Q: What surface does this nanobody cover on its target, the TniQ protein from Nonomuraea? Here are the sequences.

Target, possibly a single domain: MPVPYVTAYDGEHVTYQLTLVADETATDGIRMSYADETATDRMFGVLWHRHGMTRTGRPMWRLVNTLRQRRCMLRSLCQVCGKTAVDGDTGRIWWLLPEAPGRCPDGGWYTNTPPTCAACVPVARNHCPQLRKWSRLCTVSEAEPYGVVAEVFTPISGTLASVDAATELPLDAFRKLEMALAKQLVVSLDDLRPA

Starting binder: EVQVVESGGGLVQPGGSLRLSCAASGFSLSSPNTVMGWYRQAPGNQHERVAIITSDGDTEYPDSVKGRFTISRDNAKNTGYLQMNSLKSEDTAVYYCATAIWRRLIDLKEYWGQGTQVTVSS

Predicted complex (target, then binder):
């Protein structure tokens, strides 16, 4: 079974240290940072989990590489093969979505699942039993950054404590994002159509 | 506790009809984050999806049952149904009601009933 492009490998783990820093622009005058933060650690105003990109070691099935997932969401790349999920004839983006219980009246849908090109749908379904049972194949016209799946922290006695290992935060949740470590990009999907 | 329980199975002659019920408790079938389906398994085979209904009412059937089976739900009774008409011996299987509930984008829970036997024979 091929290893999907977004799957993390255990050799991609990066050791890091989170800290609190004073920041006059932050809501409470403090924000979370890496001890050695650089400009590449922030995108959309939030701190991002680090991964290596070497694909070394063993595949960690059910764990996504944060950087590859984000790349797929931003560039419309297939989560399985890493190539474009944009249909060459229509210009629409192929998506194998978890079966949605419903949609908002405005037609919006949000997902952390990356695109899946038509050729890779069988592989995606075989890799994930839940997608085999509970998915729909769709196309969309565009995907827009909407939020993140993040670990959320709070200051306790001068240190940081994790209060939620995985929660969904919209990109306009500025106060909560100051204490969040983003692990996956969440996108909104425009003009979703069944395939 | 989230639970689904099937009933209505039995023995029927070819060409006959049965209506299976799926009583849900601990959650609402009409919740926008919930999908219900019917699956079947004959001896020696894998589970086959025979019907699904989404929270907005969309349904899907494989060609093997399309036109003969109808999935529905009664929100007031919190109960789903599978109407099976024109039954064939090939429809003999254990039928399972299943639900999928998304509590968050990354947190899918699924719940399966214990199954109800449907036997189609002379």
């Amino acid at each position: 079974m091929p290893v999907p492009y977004v799957t993390a490998y255990d050799g991609e783990h990066v050791t890091y240290q989170l800290t609190l820093v004073a920041d006059e622009t932050a809501t409470d005058g403090i924000r979370m940072s890496y001890a050695d933060e650089t400009a590449t650690d922030r995108m959309f105003g939030v701190l991002w989990h680090r991964h290596g990109m070497t694909r070394t070691g063993r595949p960690m099935w059910r764990l996504v590489n944060t950087l590859r997932q984000r790349r797929c969401m931003l560039r419309s790349l297939c989560q399985v093969c890493g190539k474009t999920a944009v249909d060459g004839d229509t210009g629409r983006i192929w998506w194998l979505l978890p079966e949605a219980p419903g949609r908002c009246p405005d037609g919006g849908w949000y997902t952390n699942t990356p695109p899946t090109c038509a050729a890779c749908v069988p592989v995606a379904r075989n890799h994930c039993p839940q997608l085999r049972k509970w998915s729909r194949l769709c196309t969309v016209s565009e995907a827009e950054p909407y939020g993140v799946v993040a670990e959320v922290f709070t200051p306790i006695s001068g240190t940081l404590a994790s209060v939620d290992a995985a929660t969904e935060l919209p990109l306009d949740a500025f106060r909560k994002l100051e204490m969040a470590l983003a692990k996956q990009l969440v996108v909104s999907l425009d003009d979703l159509r069944p395939a | 506790e989230v639970q689904v329980v099937e009933s209505g199975g039995g023995l029927v002659q070819p060409g006959g009809s049965l209506r299976l019920s799926c009583a849900a408790s601990g959650f609402s079938l009409s919740s926008p984050n919930t999908v219900m389906g019917w699956y079947r398994q004959a001896p020696g085979n894998q589970h086959e999806r025979v019907a699904i209904i989404t929270s907005d009412g969309d349904t899907e059937y494989p060609d093997s049952v399309k036109g003969r089976f109808t999935i529905s739900r009664d929100n007031a009774k919190n109960t789903g149904y599978l109407q099976m008409n024109s039954l064939k011996s090939e429809d003999t299987a254990v039928y399972y009601c299943a639900t999928a509930i998304w509590r968050r984008l990354i947190d899918l829970k699924e719940y399966w009933g214990q199954g109800t036997q449907v036997t189609v024979s002379s």

A: It covers a helical stretch around target Q130 and K133, the adjoining W134, a loop bearing E99, and nearby strands and loops. Every effect on binding described here, like every structure, is computed rather than measured. Numbering runs sequentially along each chain, not by an antibody scheme. Each mutant is compared with the parent sequence, meaning the best design so far.

Q: Would L108D hurt how this binder sticks to the target?

A: Yes, it's predicted to hurt. L108, in CDR3, rests against target Q130 and W134, and with aspartate no reliable binding mode emerges. A short, charged side chain probably suits that aromatic neighbourhood poorly.

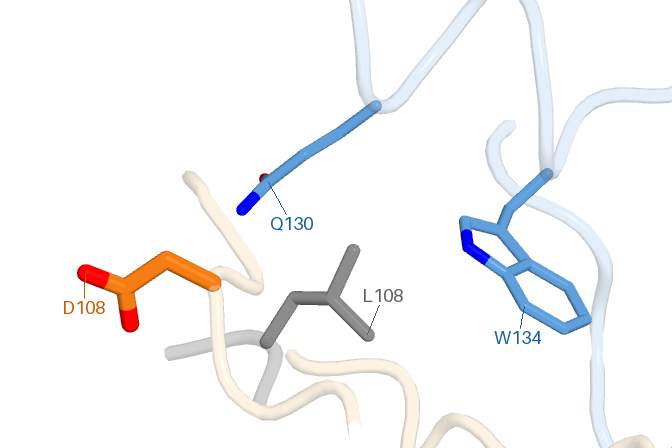
L108D overlaid on the parent's pose near target Q130 and W134, with the old side chain gray, the new one orange and target residues blue. Throughout, dashed lines are the polar contacts of just the one model drawn; some don't hold up in repeat predictions, and the text doesn't count them.

Q: Tell me whether E110T leaves binding better or worse than in the parent sequence.

A: Worse, by prediction. E110 in CDR3 forms a salt bridge with target K133 and a hydrogen bond to W134. Threonine is neutral and may be too short to reach them, though the mutant's placement is uncertain.

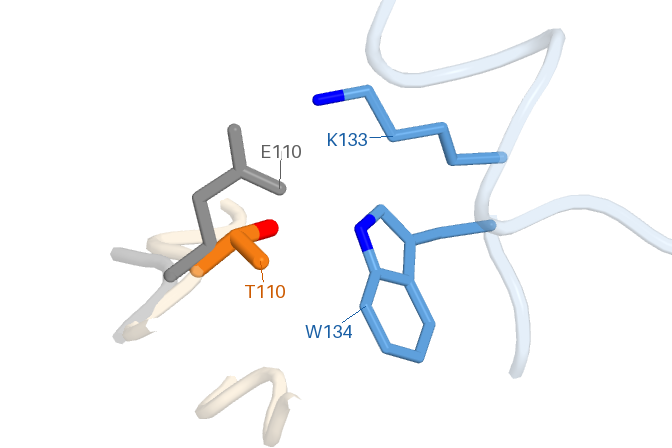
E110T overlaid on the parent's pose, with target K133 and W134.

Q: What's the verdict on L108M?

A: Favourable: predicted binding improves, and this becomes the parent sequence. Leucine touches target Q130 and W134, whereas methionine keeps only Q130. Its flexible, uncharged chain may fit more comfortably, but the contacts don't explain the gain.

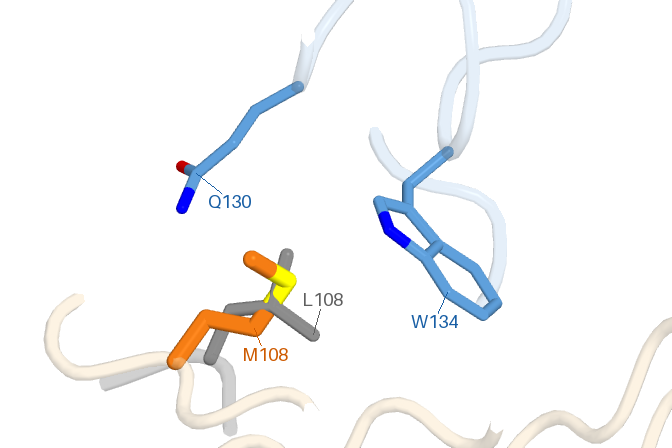
L108M with target Q130 and W134.

Q: Tell me what A98V does to affinity.

A: It's predicted to lower it. This CDR3 position meets target W134 either way, but binder R49 loses a salt bridge with target E99, and binder W112 loses contact with target K133. The extra bulk may nudge the framework away.

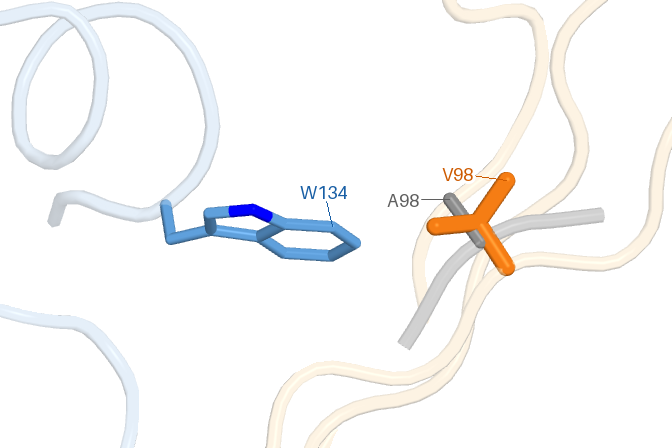
A98V with target W134.

Q: I'm deciding whether to order the V35I mutant. Does it bind better or worse than the parent sequence?

A: Worse; computed binding drops. V35 in CDR1 sits against target E99 and W134. Isoleucine keeps both and adds target A100, but binder R49 now lies near the similarly charged target R125. Repulsion or crowding could outweigh the added contact.

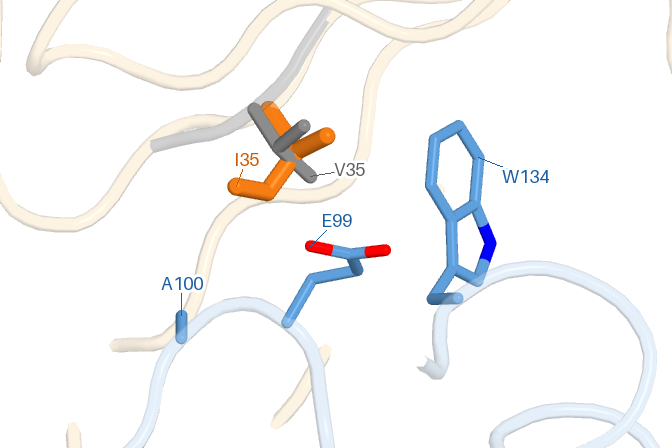
V35I with target E99, A100 and W134.

Q: State how the I52T substitution alters the interaction.

A: The predicted interaction is greatly diminished. I52 in CDR2 presses against target E99 and W134, and the threonine mutant finds no convincing position. A smaller, polar residue probably removes hydrophobic cover from the tryptophan.

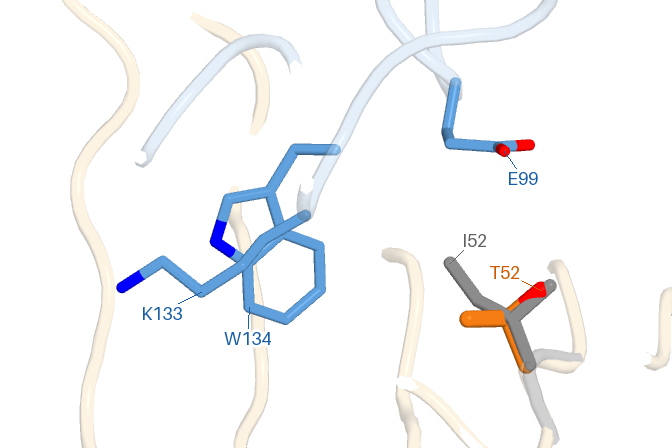
I52T overlaid on the parent's pose, with target E99, K133 and W134.

Q: Would I106L hurt binding?

A: No, the prediction shows no real effect, so isoleucine stays. I106 in CDR3 leans on target V149, while leucine only grazes N112, V149 and A166. The exact hydrophobic shape seems to matter little here.

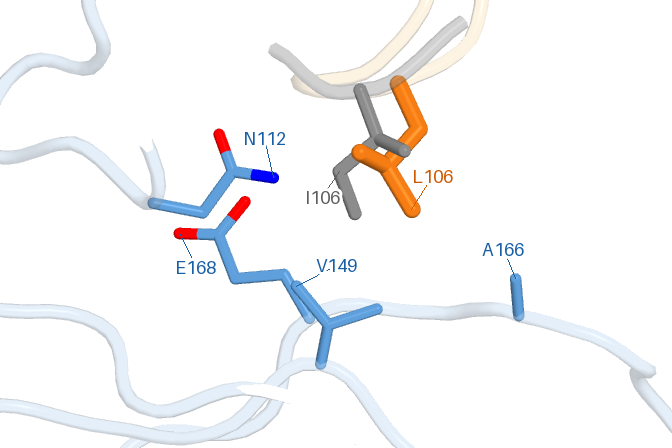
I106L with target N112, V149, A166 and E168.

Q: Does M108K leave binding better or worse?

A: Far worse, as modelled. Methionine contacts target Q130, but lysine yields no dependable complex. Together with the aspartate result, this suggests that the position tolerates neither charge.

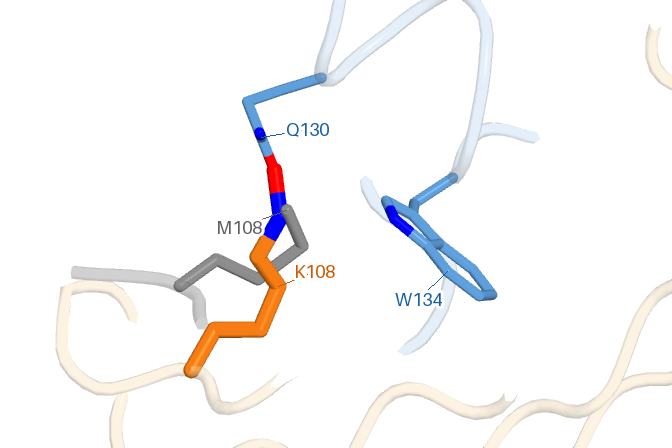
M108K with target Q130 and W134.

Q: What's the verdict on P32E/T54L/I106G?

A: Unfavourable, with much weaker predicted binding. In the parent sequence, P32 in CDR1 has no steady contact, T54 in CDR2 brushes target E99 and R136, and I106 meets target V149. The mutant can't be placed reliably. Glycine might loosen CDR3, but no single substitution can be blamed.

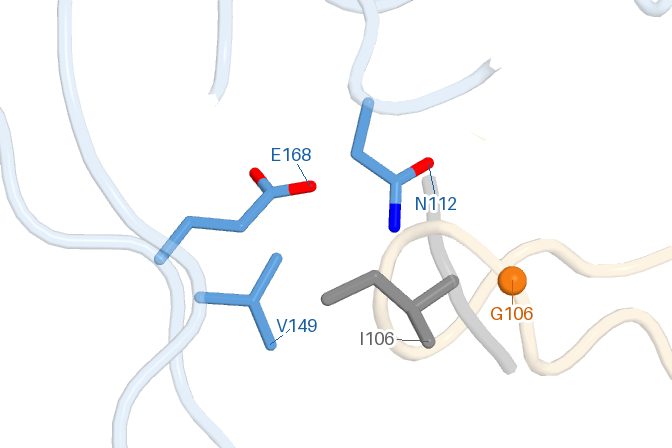
I106G with target N112, V149 and E168.

Q: What does L105I do to affinity?

A: It raises predicted affinity greatly and is carried forward. L105 in CDR3 contacts target P101, Y110 and T111. Isoleucine gives up P101, adds N112, E168 and V186, and makes a backbone hydrogen bond to E168. Elsewhere, binder E60 gains a salt bridge with target R136, and binder I106 reaches target T167. Branching nearer the backbone may seat the loop better against these strands.

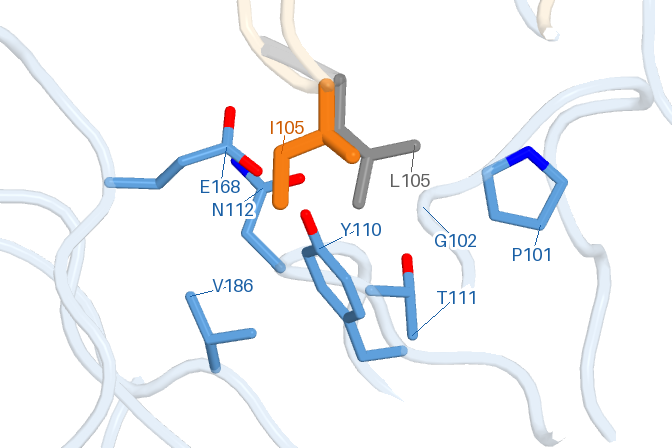
L105I with target P101, Y110, T111, N112, E168 and V186.

Q: Suppose I order N33S/V35E/I52V. Does it bind better or worse than the parent sequence?

A: Worse; expected binding drops sharply. N33 in CDR1 only skims target P101, while binder V35 and I52 both lie against target E99 and W134. No clear bound arrangement remains. A glutamate beside target E99 could be repelled, although the three substitutions aren't separated.

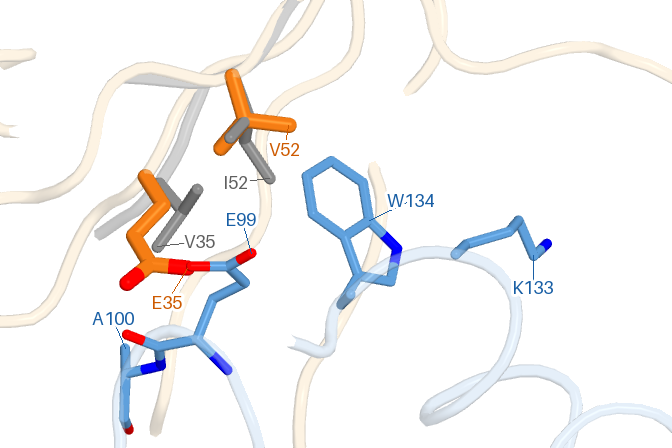
V35E/I52V overlaid on the parent's pose, with target E99, A100, K133 and W134.

Q: How does W102N alter the interaction?

A: It's severely diminished in the prediction. W102 in CDR3 spans target E99, A100 and W134, and with asparagine the binder's position is unresolved. A small amide presumably can't replace that broad ring surface.

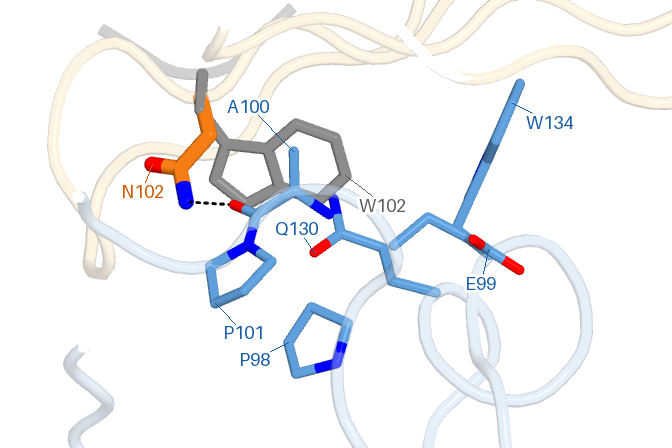
W102N with target E99, A100, Q130 and W134.

Q: Would A100I in the binder hurt how it sticks?

A: Yes, it's predicted to hurt badly. This CDR3 alanine nestles against target W134, and isoleucine leaves no credible fit. As at binder position 98, there appears to be room only for something small.

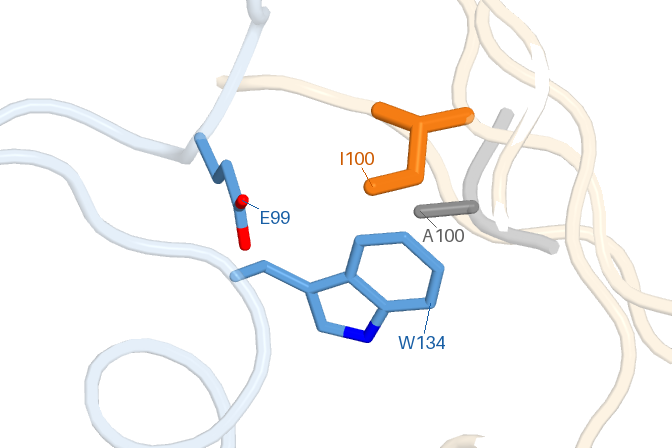
Binder A100I with target E99 and W134.

Q: Tell me whether I106T binds better or worse than the parent sequence.

A: Better, by prediction, and it's kept. Isoleucine touches target V149, A166 and T167; threonine retains only V149. Binder W102 gains contact with target P98, while binder E60 loses its salt bridge to target R136. A smaller, more polar residue may let the loop settle differently, but the contacts offer no clear reason.

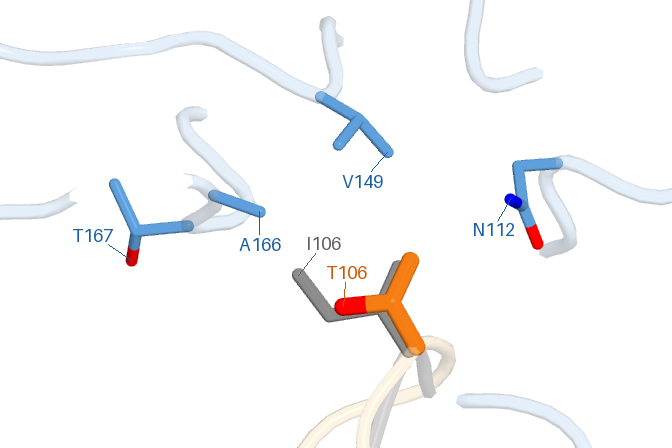
I106T with target N112, V149, A166 and T167.

Q: What's the verdict on P32S/T34V/S55G?

A: Favourable: computed binding improves, and all three enter the parent sequence. None of these CDR1 and CDR2 positions has a steady contact beforehand, and afterwards only S32 grazes target A100. Elsewhere, binder W102 and the I105 backbone gain hydrogen bonds to target Q130, and binder M108 meets target W134, although binder E110 loses its salt bridge with target K133. The benefit looks indirect, perhaps through loop shape, and can't be assigned to one substitution.

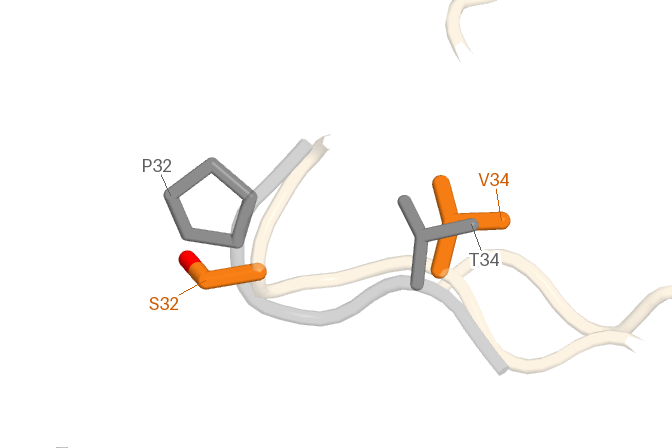
P32S/T34V, with no target residue close enough to be drawn.

Q: Tell me what I105L/T106I/M108K does to affinity.

A: It lowers predicted affinity steeply. In the parent sequence, I105 lies across the target's strands, T106 touches target V149, and M108 meets target Q130 and W134. The mutant has no trustworthy binding mode. It reverses two favourable substitutions and adds a lysine that is unfavourable alone, so all three may contribute.

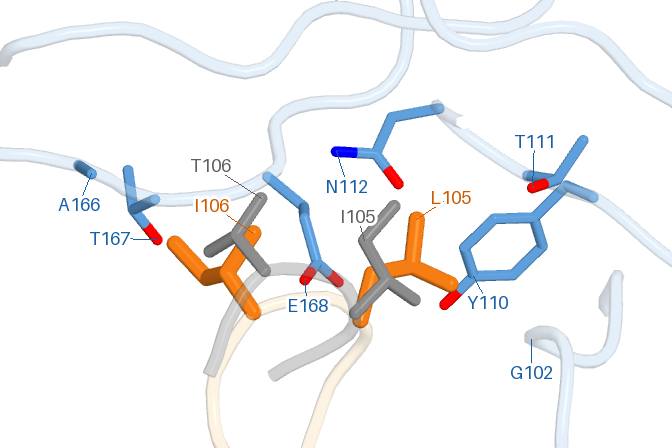
I105L/T106I with target Y110, T111, N112, A166, T167 and E168.

Q: I'm considering ordering W102Y. Does it bind better or worse?

A: Much worse, according to the prediction. Tryptophan contacts target P98, A100, Q130 and W134 and hydrogen-bonds to Q130; tyrosine keeps only A100. Binder I105 also loses its hydrogen bond to target Q130 and its contact with V186. Since asparagine fares badly too, the whole indole ring seems to matter.

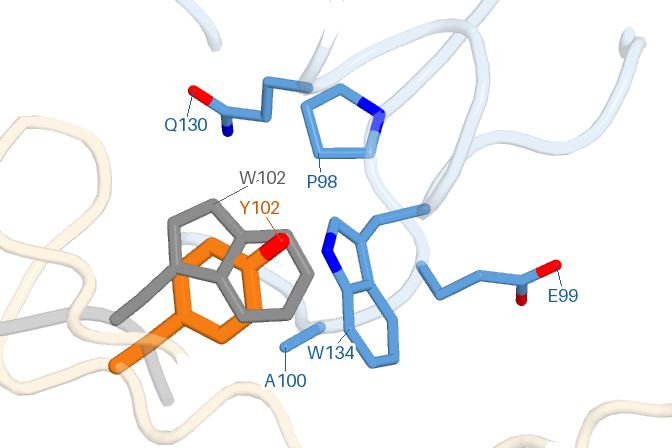
W102Y with target P98, E99, A100, Q130 and W134.

Q: Which design comes out best overall?

A: The one carrying P32S/T34V/S55G/L105I/I106T/L108M. It's predicted to bind far better than the starting binder, with a confidently modelled interface.

Final binder: EVQVVESGGGLVQPGGSLRLSCAASGFSLSSSNVVMGWYRQAPGNQHERVAIITGDGDTEYPDSVKGRFTISRDNAKNTGYLQMNSLKSEDTAVYYCATAIWRRITDMKEYWGQGTQVTVSS

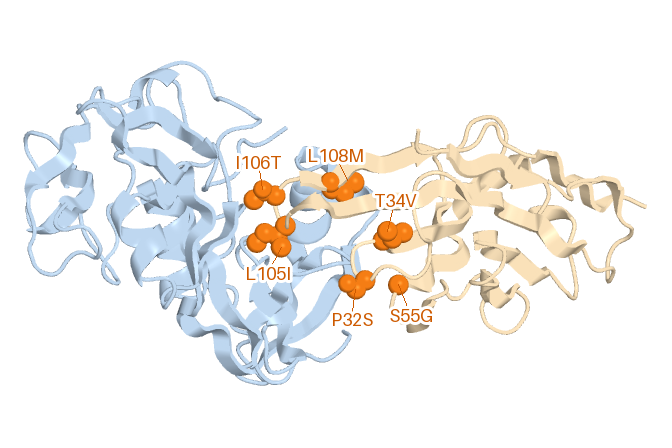
The final complex, with the target pale blue, the binder pale orange and side chains that differ from the start as orange spheres.

Q: So what does this target want from a binder?

A: The predictions favour a snug, largely hydrophobic enclosure for target W134. On the binder, that means valine at 35, isoleucine at 52, small alanines at 98 and 100, tryptophan at 102 and methionine at 108, with glutamate at 110 supplying a hydrogen bond. On the target's strands, they favour isoleucine at binder position 105 and threonine at 106. Around these, the final model pairs binder R49, D56 and R104 with target E99, R103 and D164 respectively, and binder D58 and E60 with target R136, though no substitution tests those pairs directly.

They argue against charge at binder position 108, extra bulk at 35, 98 or 100, threonine at 52 or 110, and a smaller side chain at 102. Near target W134, even one added carbon can weaken predicted binding.